User: The target is the molecular chaperone DnaJ from Luteibacter rhizovicinus, or possibly one domain of it: MLNAKNCRFDIGSGGIPDIVATDVAAALGMVAAGIGREVLCRVWWPDGAKLSKDQLNDMVDALMRDEWAKREASMLDGLLAIATRGSRGQGAYATAHANRWPRLVITERGLTTLAEGYGKVRTAVLNELASAGLCPYCAGRGMTANTMGVYKTCAECTGAGHLRLSDRGRAELAGFSWKTYREGWATVYDWTFQRCTDDLHQAERQFQHALT

The starting design is a 64-residue minibinder: SRIGELLAAFFEVAKQPNPDVDRLMYLLDEILKEKAKGDQPDMIKNLVSNAAYYAQRAKILKAQ

Co-folded model of the target and the binder:
């Protein structure tokens, strides 16, 4: 299992030099195509990226649409429960309503099959994962080397390589007012960030496994 | 009640993966006729508002 103490890949940063360029290329070839692989490449090996910006955006948008559809299905089940059972269906509706994402509207332009806010969240999540959320003390490695070449777990991120932005920081990154973010988009951001983080961690594990 | 039965039929169609838009629009028209006959409880008003949203959404999605 990938350990945060493994410097998040001792890669391209002057750690212990036990990886050559051909090994990196071969290992990246073993990592499943997807969001995680592309984020991993954008942080460490830009030349390894295989998706355009638009293709990566489309993949994240598809994840968000799938989750939105699940939450909308719960809404429809709750509405049906009220319509058939009256007040006895209110609990199911209330739960689905509380978990609801901002409604997705299809307009004649097509671009807003995802409301503009979903695009803002997608862009900000990818920025946090690949740049704004990287721990500045270890540059995302999770470890630091002292002047003697001894590696220690990064004290600032405790080996994670990332520092979660505050909710206000996320609102600013996505270009929302605080009120708009707090009232509708924070839960979309939280879910999307965690979902993409899960893909990133899987890509990291696949890459490490391919190096062994 | 009739409006309740119409709303249940509506949401049963609306929850399908590829809902029949013509059927939704027919049911919505019938729901709006029943709503116009008198005051409705807030719960029914909320269901009608949601039915209108899902009918319009299904119509837009089919047109694309």
């Amino acid at each position: 299992m990938l350990n945060a103490k493994n410097c998040r890949f001792d890669i391209g940063s002057g750690g212990i030099p036990d990886i050559v360029a051909t090994d990196v290329a071969a290992a990246l070839g073993m990592v499943a195509a997807g969001i995680g692989r592309e984020v991993l490449c954008r942080v460490w090996w830009p030349d390894g990226a295989k998706l355009s910006k638009d293709q990566l955006n489309d993949m994240v948008d598809a994840l968000m649409r799938d989750e939105w559809a699940k939450r909308e299905a719960s809404m429809l089940d709750g509405l049906l429960a009220i319509a058939t059972r009256g007040s006895r269906g209110q609990g199911a509706y209330a739960t689905a309503h509380a978990n609801r994402w901002p409604r997705l509207v299809i307009t004649e332009r097509g671009l807003t099959t995802l409301a503009e806010g979903y695009g803002k969240v997608r862009t900000a999540v990818l920025n946090e994962l690949a740049s704004a959320g990287l721990c500045p003390y270890c540059a995302g490695r999770g470890m630091t080397a002292n002047t003697m070449g001894v590696y220690k777990t990064c004290a600032e991120c405790t080996g994670a390589g990332h520092l979660r932005l505050s909710d206000r920081g996320r609102a600013e990154l996505a270009g929302f007012s605080w009120k708009t973010y707090r009232e509708g988009w924070a839960t979309v951001y939280d879910w999307t960030f965690q979902r993409c983080t899960d893909d990133l961690h899987q890509a990291e594990r696949q890459f490490q496994h391919a190096l062994t | 009640s009739r409006i309740g039965e119409l709303l249940a039929a509506f949401f049963e169609v609306a929850k399908q993966p590829n809902p029949d838009v013509d059927r939704l629009m027919y049911l919505l028209d019938e729901i709006l006729k029943e709503k116009a006959k008198g005051d409705q409880p807030d719960m029914i008003k909320n269901l009608v508002s949601n039915a209108a949203y899902y009918a319009q959404r299904a119509k837009i999605l089919k047109a694309q």

Where do they meet?

Reply: Binder helices 1 and 3 lie against a helical stretch of the target that carries hydrophobic Leu76, Leu79, Leu80, Ile82 and Ala83, along with acidic Glu72 and Asp77. Target Tyr93, Arg103 and Ile106 lie nearby. All structures and effects here are computed by a prediction model, not measured.

User: The first step is p.Glu12Asp + p.Lys15Asp + p.Arg57Leu. Binder Glu12 grazes target Leu80, while Lys15 and Arg57 form salt bridges with target Asp77 and Glu72. What happens?

Reply: Predicted affinity is far lower, and no reliable pose emerges. Placing Asp15 opposite target Asp77 plausibly turns attraction into repulsion, though no swap is isolated. The starting design remains the incumbent, the best so far.

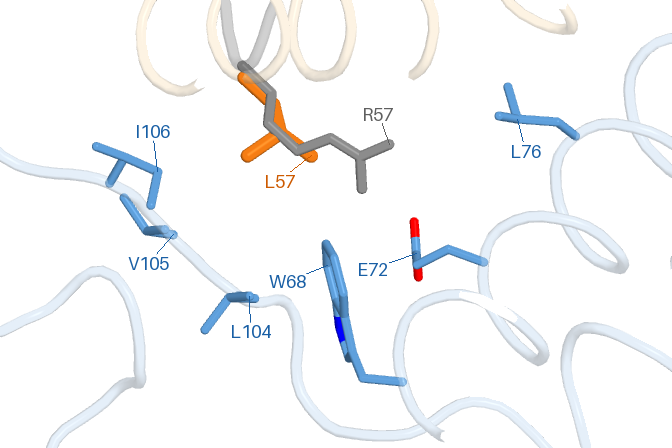
The p.Arg57Leu swap, overlaid on the earlier pose near target Trp68 and Glu72, with the old side chain gray, the new one orange and target residues blue. Throughout, dashed lines are the polar contacts of just the one model drawn; some don't hold up in repeat predictions, and the text doesn't count them.

User: How about p.Gly4Met + p.Asn46Glu + p.Ala63Lys? Gly4 skims target Ala83, Asn46 hydrogen-bonds to target Tyr93, and Ala63 has no steady partner.

Reply: This is expected to help, and it becomes the incumbent. Met4 packs against Ala83, although binder Leu47 loses that contact. Glu46 keeps the hydrogen bond and also leans on Tyr93, while Lys63 stays free. Added packing may explain the gain, but the credit cannot be divided.

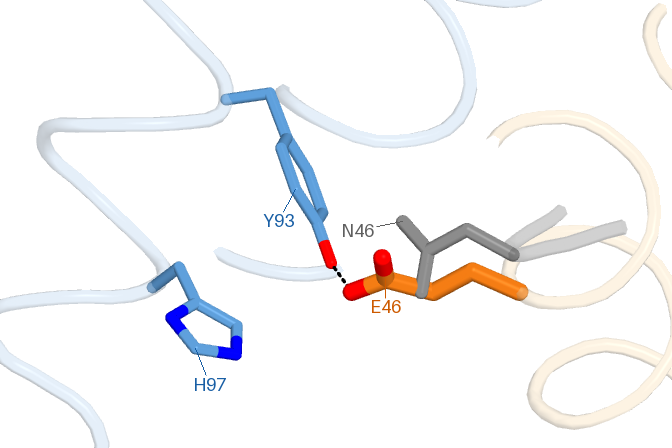
The p.Asn46Glu swap beside target Tyr93 and His97.

User: Next is p.Ala8Gly + p.Arg57Met + p.Ile60Met. Ala8 rests on target Ala83. Arg57 pairs with target Glu72 and touches Trp68 and Leu111, and Ile60 contacts target Ile106, Gly110 and Leu111.

Reply: The set is predicted to be neutral, so the incumbent stays. Gly8 only brushes the target, Met57 retains the packing without the salt bridge, and Met60 holds Ile106 and Leu111. The bridge to Glu72 therefore looks dispensable.

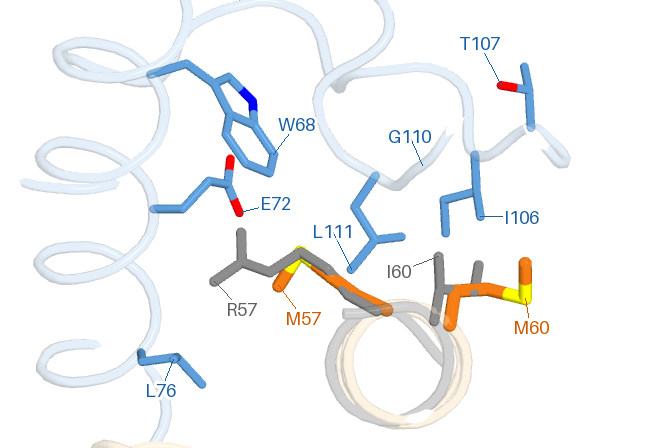
The p.Arg57Met and p.Ile60Met swaps near target Trp68, Glu72, Ile106 and Leu111.

User: And p.Tyr53Gln + p.Tyr54Phe + p.Ile60Met? Tyr53 lies against target Arg103 and Ile106. Tyr54 hydrogen-bonds to target Glu72 and covers Leu76 and Leu79, and Ile60 sits as before.

Reply: The modelled interaction gets much weaker. Gln53 hydrogen-bonds to Arg103 but leaves Ile106, Phe54 retains only Leu76, and Met60 just grazes target Thr107. Since Met60 also appears in a neutral step, suspicion falls on one or both tyrosine swaps.

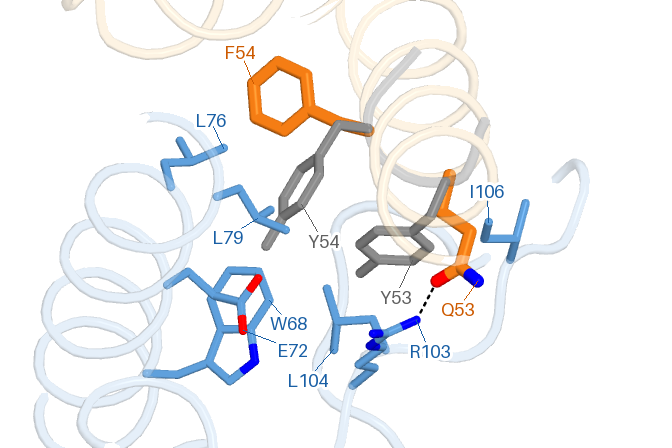
The p.Tyr54Phe and p.Tyr53Gln swaps near target Glu72, Leu76, Arg103 and Ile106.

User: What does p.Lys62Arg do alone? Lys62 has no lasting contact with the target.

Reply: Predicted affinity is about the same, and the swap is not kept. Arg62 finds no partner either, as one might expect when a positive charge replaces another away from the interface.

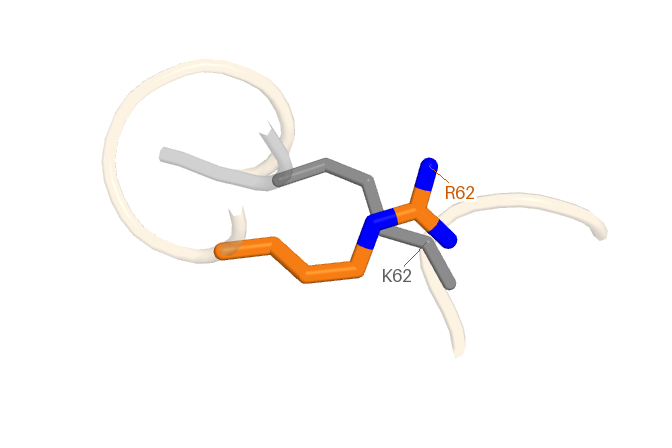
The p.Lys62Arg swap, with no target residue close enough to draw.

User: Consider p.Ala8Asp + p.Glu12Asn + p.Ala14Leu in helix 1. Ala8 contacts target Ala83, Glu12 contacts Leu80, and Ala14 lightly touches Leu76.

Reply: These are expected to hurt. Asp8 stays on Ala83 and hydrogen-bonds to target Thr84, Asn12 keeps Leu80, and Leu14 settles against Leu76. The contacts do not explain the loss, although partly burying a charge at position 8 could be costly.

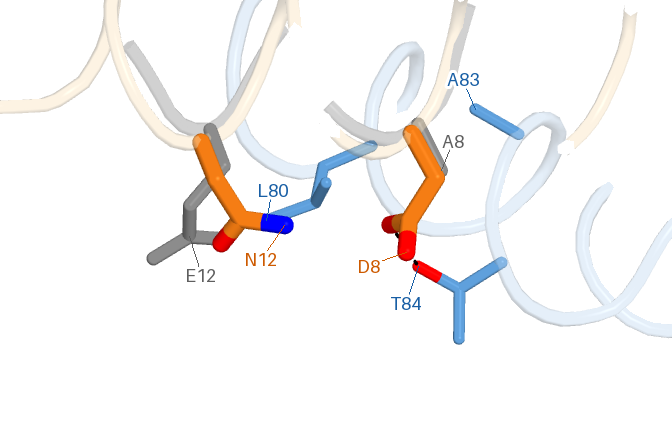
The p.Ala8Asp and p.Glu12Asn swaps beside target Leu80, Ala83 and Thr84.

User: What about p.Arg57Leu + p.Ile60Phe + p.Leu61Ile? Arg57 bridges to target Glu72, Ile60 lies on Ile106 and Gly110, and all three touch target Leu111.

Reply: The modelled interaction is essentially unchanged, as is the incumbent. Leu57 moves onto Ile106, Phe60 keeps the isoleucine's partners, and Ile61 loses touch with the target. This end of helix 3 seems to accept varied hydrophobic side chains.

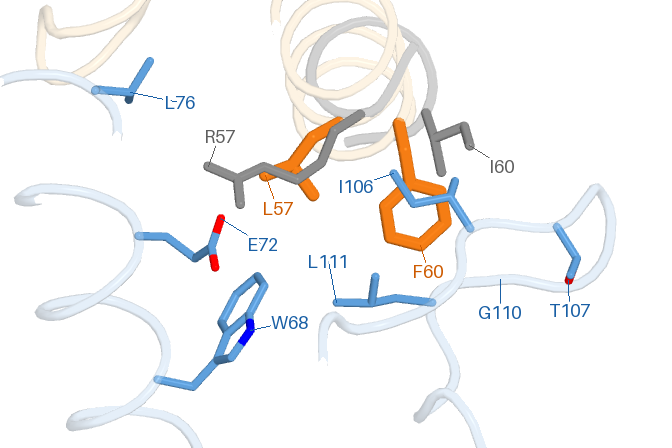
The p.Ile60Phe and p.Arg57Leu swaps near target Glu72, Ile106 and Leu111.

User: Then comes p.Leu7Ile + p.Tyr53Phe + p.Ile60Met. Leu7 brushes target Ala83, Tyr53 spans Arg103 and Ile106, and Ile60 contacts Ile106, Gly110 and Leu111.

Reply: Predicted affinity is lower. Ile7 packs against Ala83 and Met60 against Ile106 and Thr107, while Phe53 keeps only Arg103. The missing tyrosine hydroxyl may matter, but so might a beta-branched residue at position 7, which suits a helix less well.

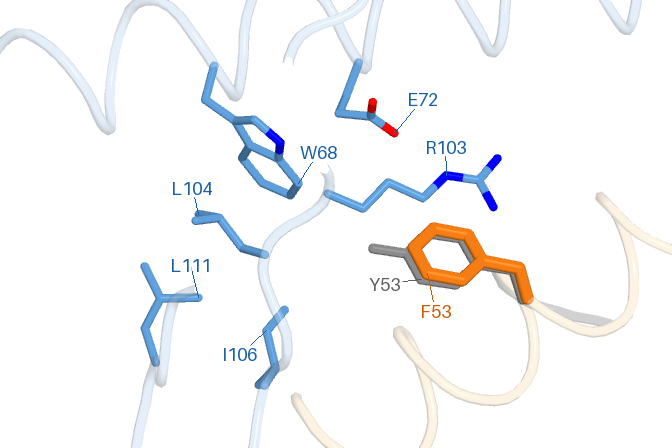
The p.Tyr53Phe swap near target Arg103, Leu104 and Ile106.

User: What if p.Tyr53Leu is the only change to that contact with target Arg103 and Ile106?

Reply: It is predicted to be deleterious. Leu53 touches Arg103 but not Ile106, and binder Arg57 ends up near the like charge of Arg103. Glutamine, phenylalanine and leucine all lose Ile106, which suggests that tyrosine's full reach is useful here.

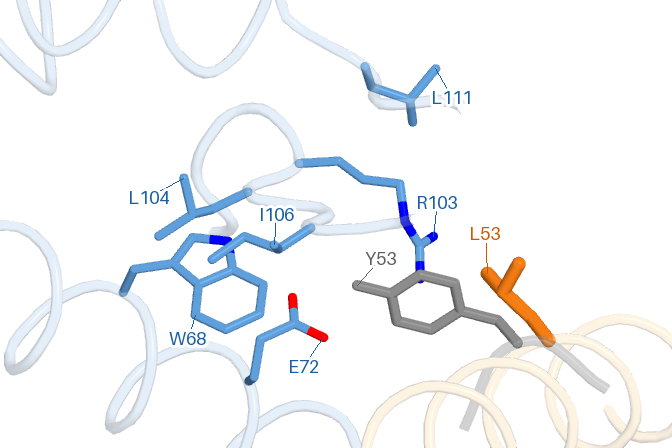
The p.Tyr53Leu swap near target Trp68, Arg103 and Ile106.

User: How does p.Leu7Gln fare? Leu7 makes only slight contact with target Ala83.

Reply: It is expected to reduce affinity sharply, and the complex has no dependable pose. So light a contact hardly explains that. Leu7 may instead support the binder's own hydrophobic core, where a polar amide would fit poorly.

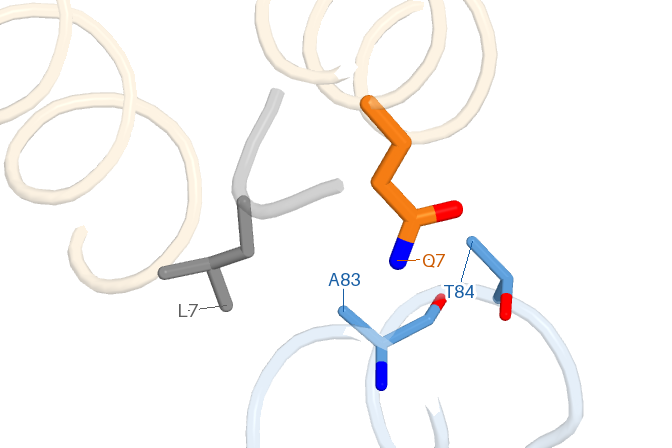
The p.Leu7Gln swap, overlaid on the earlier pose near target Ala83 and Thr84.

User: Take p.Glu12Ile + p.Lys15His + p.Asn50Tyr. Glu12 touches target Leu80, Lys15 pairs with Asp77, and Asn50 rests on Leu79 while hydrogen-bonding to Arg103.

Reply: The modelled interaction gets weaker. Ile12 packs against target Leu80 and Thr84, His15 trades the salt bridge for a hydrogen bond, and Tyr50 covers target Met75, Leu79 and Arg103 without the hydrogen bond. Binder Leu47 loses Leu79, and Arg57 its bridge. The added bulk apparently fails to repay what it displaces.

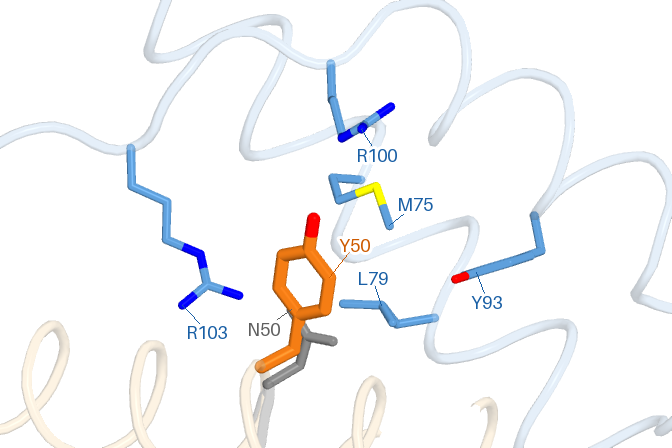
The p.Asn50Tyr swap among target Met75, Leu79 and Arg103.

User: And p.Ser49Asp + p.Arg57Leu + p.Lys62Arg? Ser49 and Lys62 have no steady partners, while Arg57 bridges to target Glu72 and touches Trp68 and Leu111.

Reply: Together they are expected to enhance affinity, and all three enter the incumbent. Asp49 forms a salt bridge with target Arg103, Leu57 rests on Ile106, and Arg62 remains free. Binder Asn50 gains a hydrogen bond to target Arg100, and Tyr53 one to the Leu104 backbone. Asp49 is the likeliest contributor, since the other swaps appear in neutral steps, but it is never tested alone.

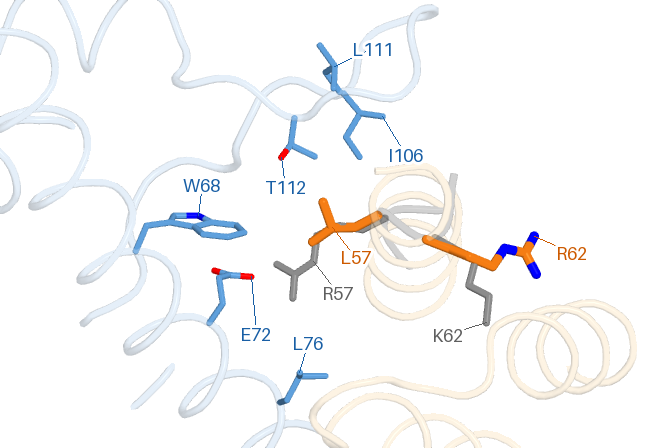
The p.Arg57Leu and p.Lys62Arg swaps, with target Trp68, Glu72 and Ile106.

User: What follows from p.Glu12Arg + p.Lys15Arg + p.Asn50Gln? Glu12 contacts target Leu80, Lys15 pairs with Asp77, and Asn50 touches Leu79 and hydrogen-bonds to Arg100 and Arg103.

Reply: This combination is expected to hurt. Both new arginines preserve the old contacts, but Gln50 lets go of Arg103. The Asp49 salt bridge and Tyr53's bond to the target backbone also disappear. The longer amide may disturb that polar network.

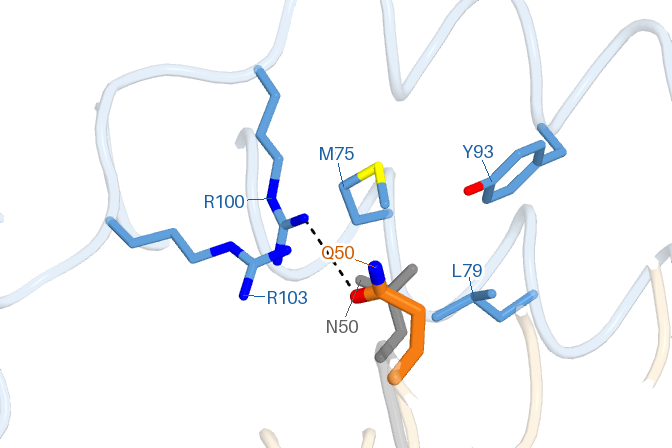
The p.Asn50Gln swap near target Leu79, Arg100 and Arg103.

User: Now p.Phe11Val + p.Asp49Glu + p.Tyr54Arg. Phe11 covers target Leu79 and Leu80, and Asp49 pairs with Arg103. Tyr54 hydrogen-bonds to target Glu72 and Arg100 and lies on Leu76 and Leu79.

Reply: Predicted affinity is much lower. Glu49 keeps the bridge, but Val11 touches Leu76 and Leu80, and Arg54 only Leu76, so both abandon Leu79. Thinner hydrophobic cover, or a positive charge near Arg100, could be responsible.

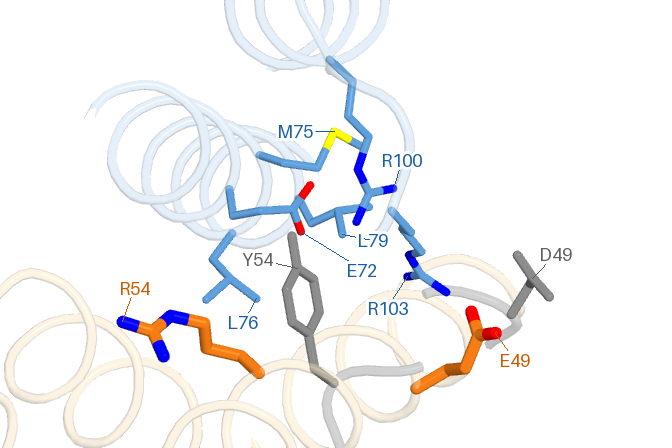
The p.Tyr54Arg and p.Asp49Glu swaps near target Leu76, Leu79, Arg100 and Arg103.

User: What about p.Leu61Arg? In this incumbent, Leu61 has no stable target contact.

Reply: The swap is predicted to be neutral and is not carried forward. Arg61 makes no lasting contact either, so the position is probably exposed enough to tolerate a charge.

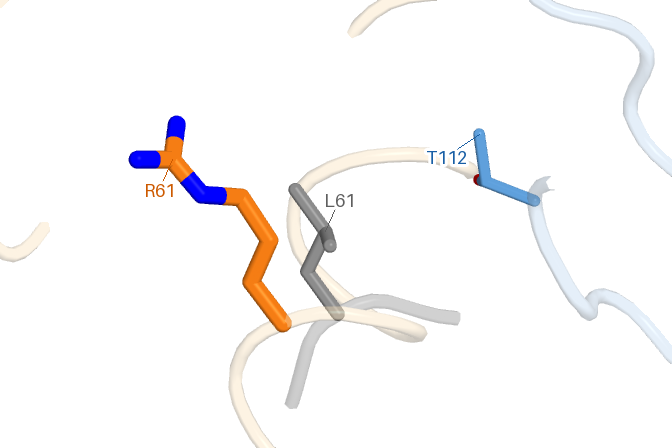
The p.Leu61Arg swap near target Thr112.

User: And p.Ile60Ala? Ile60 packs against target Ile106, Gly110 and Leu111.

Reply: Predicted affinity is higher, making this the incumbent. Ala60 only skims Ile106, Gly110 and Thr112. Binder Leu57 shifts from Ile106 to target Trp68, and Lys63 hydrogen-bonds to the backbone of target Arg109. Larger residues are tolerated at position 60, but a small one may let the helix end settle more favorably.

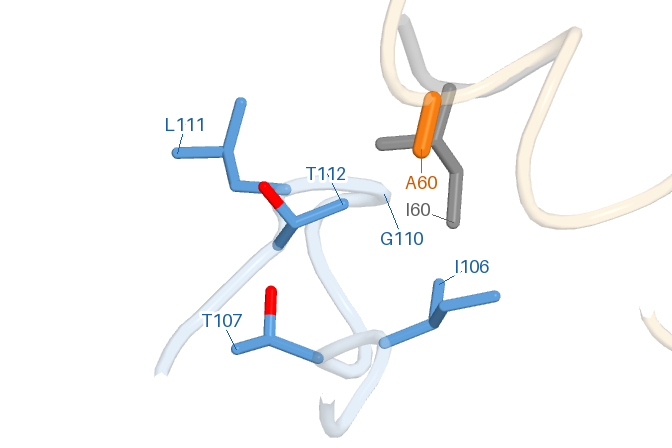
The p.Ile60Ala swap beside target Ile106, Gly110 and Thr112.

User: What does p.Tyr54Thr do? Tyr54 hydrogen-bonds to target Glu72 and Arg100 and packs against Glu72, Leu76 and Leu79.

Reply: The modelled interaction stays about the same, so Tyr54 is retained. Thr54 keeps only Leu76, while binder Phe11 gains Leu76 and Glu12 gains Leu80, perhaps compensating. The large predicted losses in steps containing Phe54 or Arg54 therefore do not show that this tyrosine is essential.

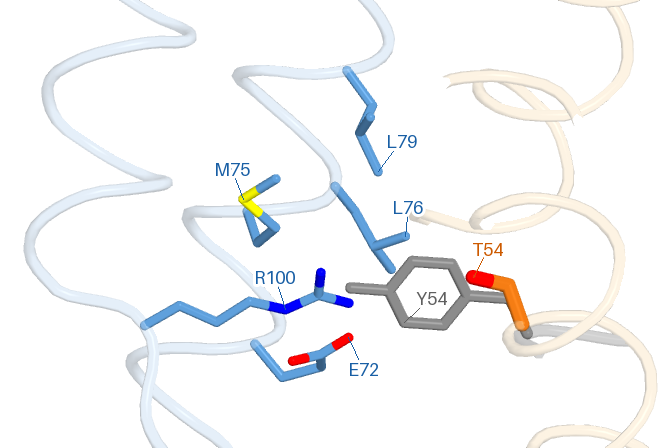
The p.Tyr54Thr swap near target Glu72, Leu76, Leu79 and Arg100.

User: Which design is best overall?

Reply: It carries p.Gly4Met + p.Asn46Glu + p.Ser49Asp + p.Arg57Leu + p.Ile60Ala + p.Lys62Arg + p.Ala63Lys. Its interface is confidently modelled, and its predicted affinity is far higher than the starting design's.

Its sequence is: SRIMELLAAFFEVAKQPNPDVDRLMYLLDEILKEKAKGDQPDMIKELVDNAAYYAQLAKALRKQ

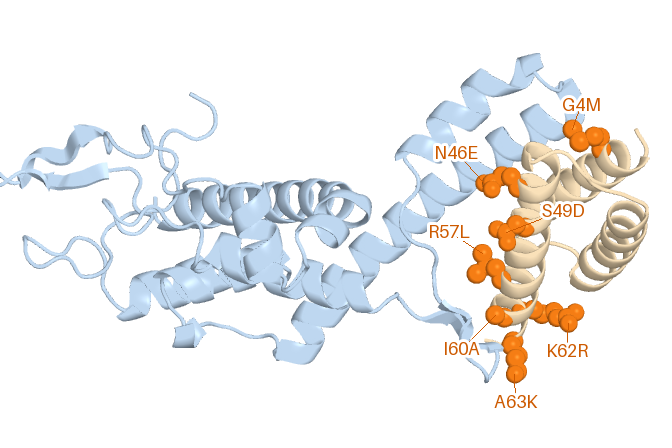
The whole final complex, with the target pale blue, the binder pale orange and side chains that differ from the start as orange spheres.

User: What does this target want from a binder?

Reply: The predictions favor hydrophobic cover over target Leu79, Leu80, Ile82 and Ala83, supplied by binder Met4, Ala8, Phe11, Met43 and Leu47. Around it they favor matched polar partners: Lys15 for target Asp77, Glu46 for Tyr93, Asp49 for Arg103, and a short amide, Asn50, for Arg100 and Arg103. Much of this rests on combined swaps.

Single swaps give firmer support for tyrosine at binder position 53, reaching target Arg103 and Ile106, for leucine at 7, and for small alanine at 60. Positions 54, 57, 61 and 62 allow some variation.

The predictions argue against a polar residue at 7 or replacing Tyr53 and, more tentatively, against an acid at 8 or 15, a larger residue at 50, or shrinking Phe11.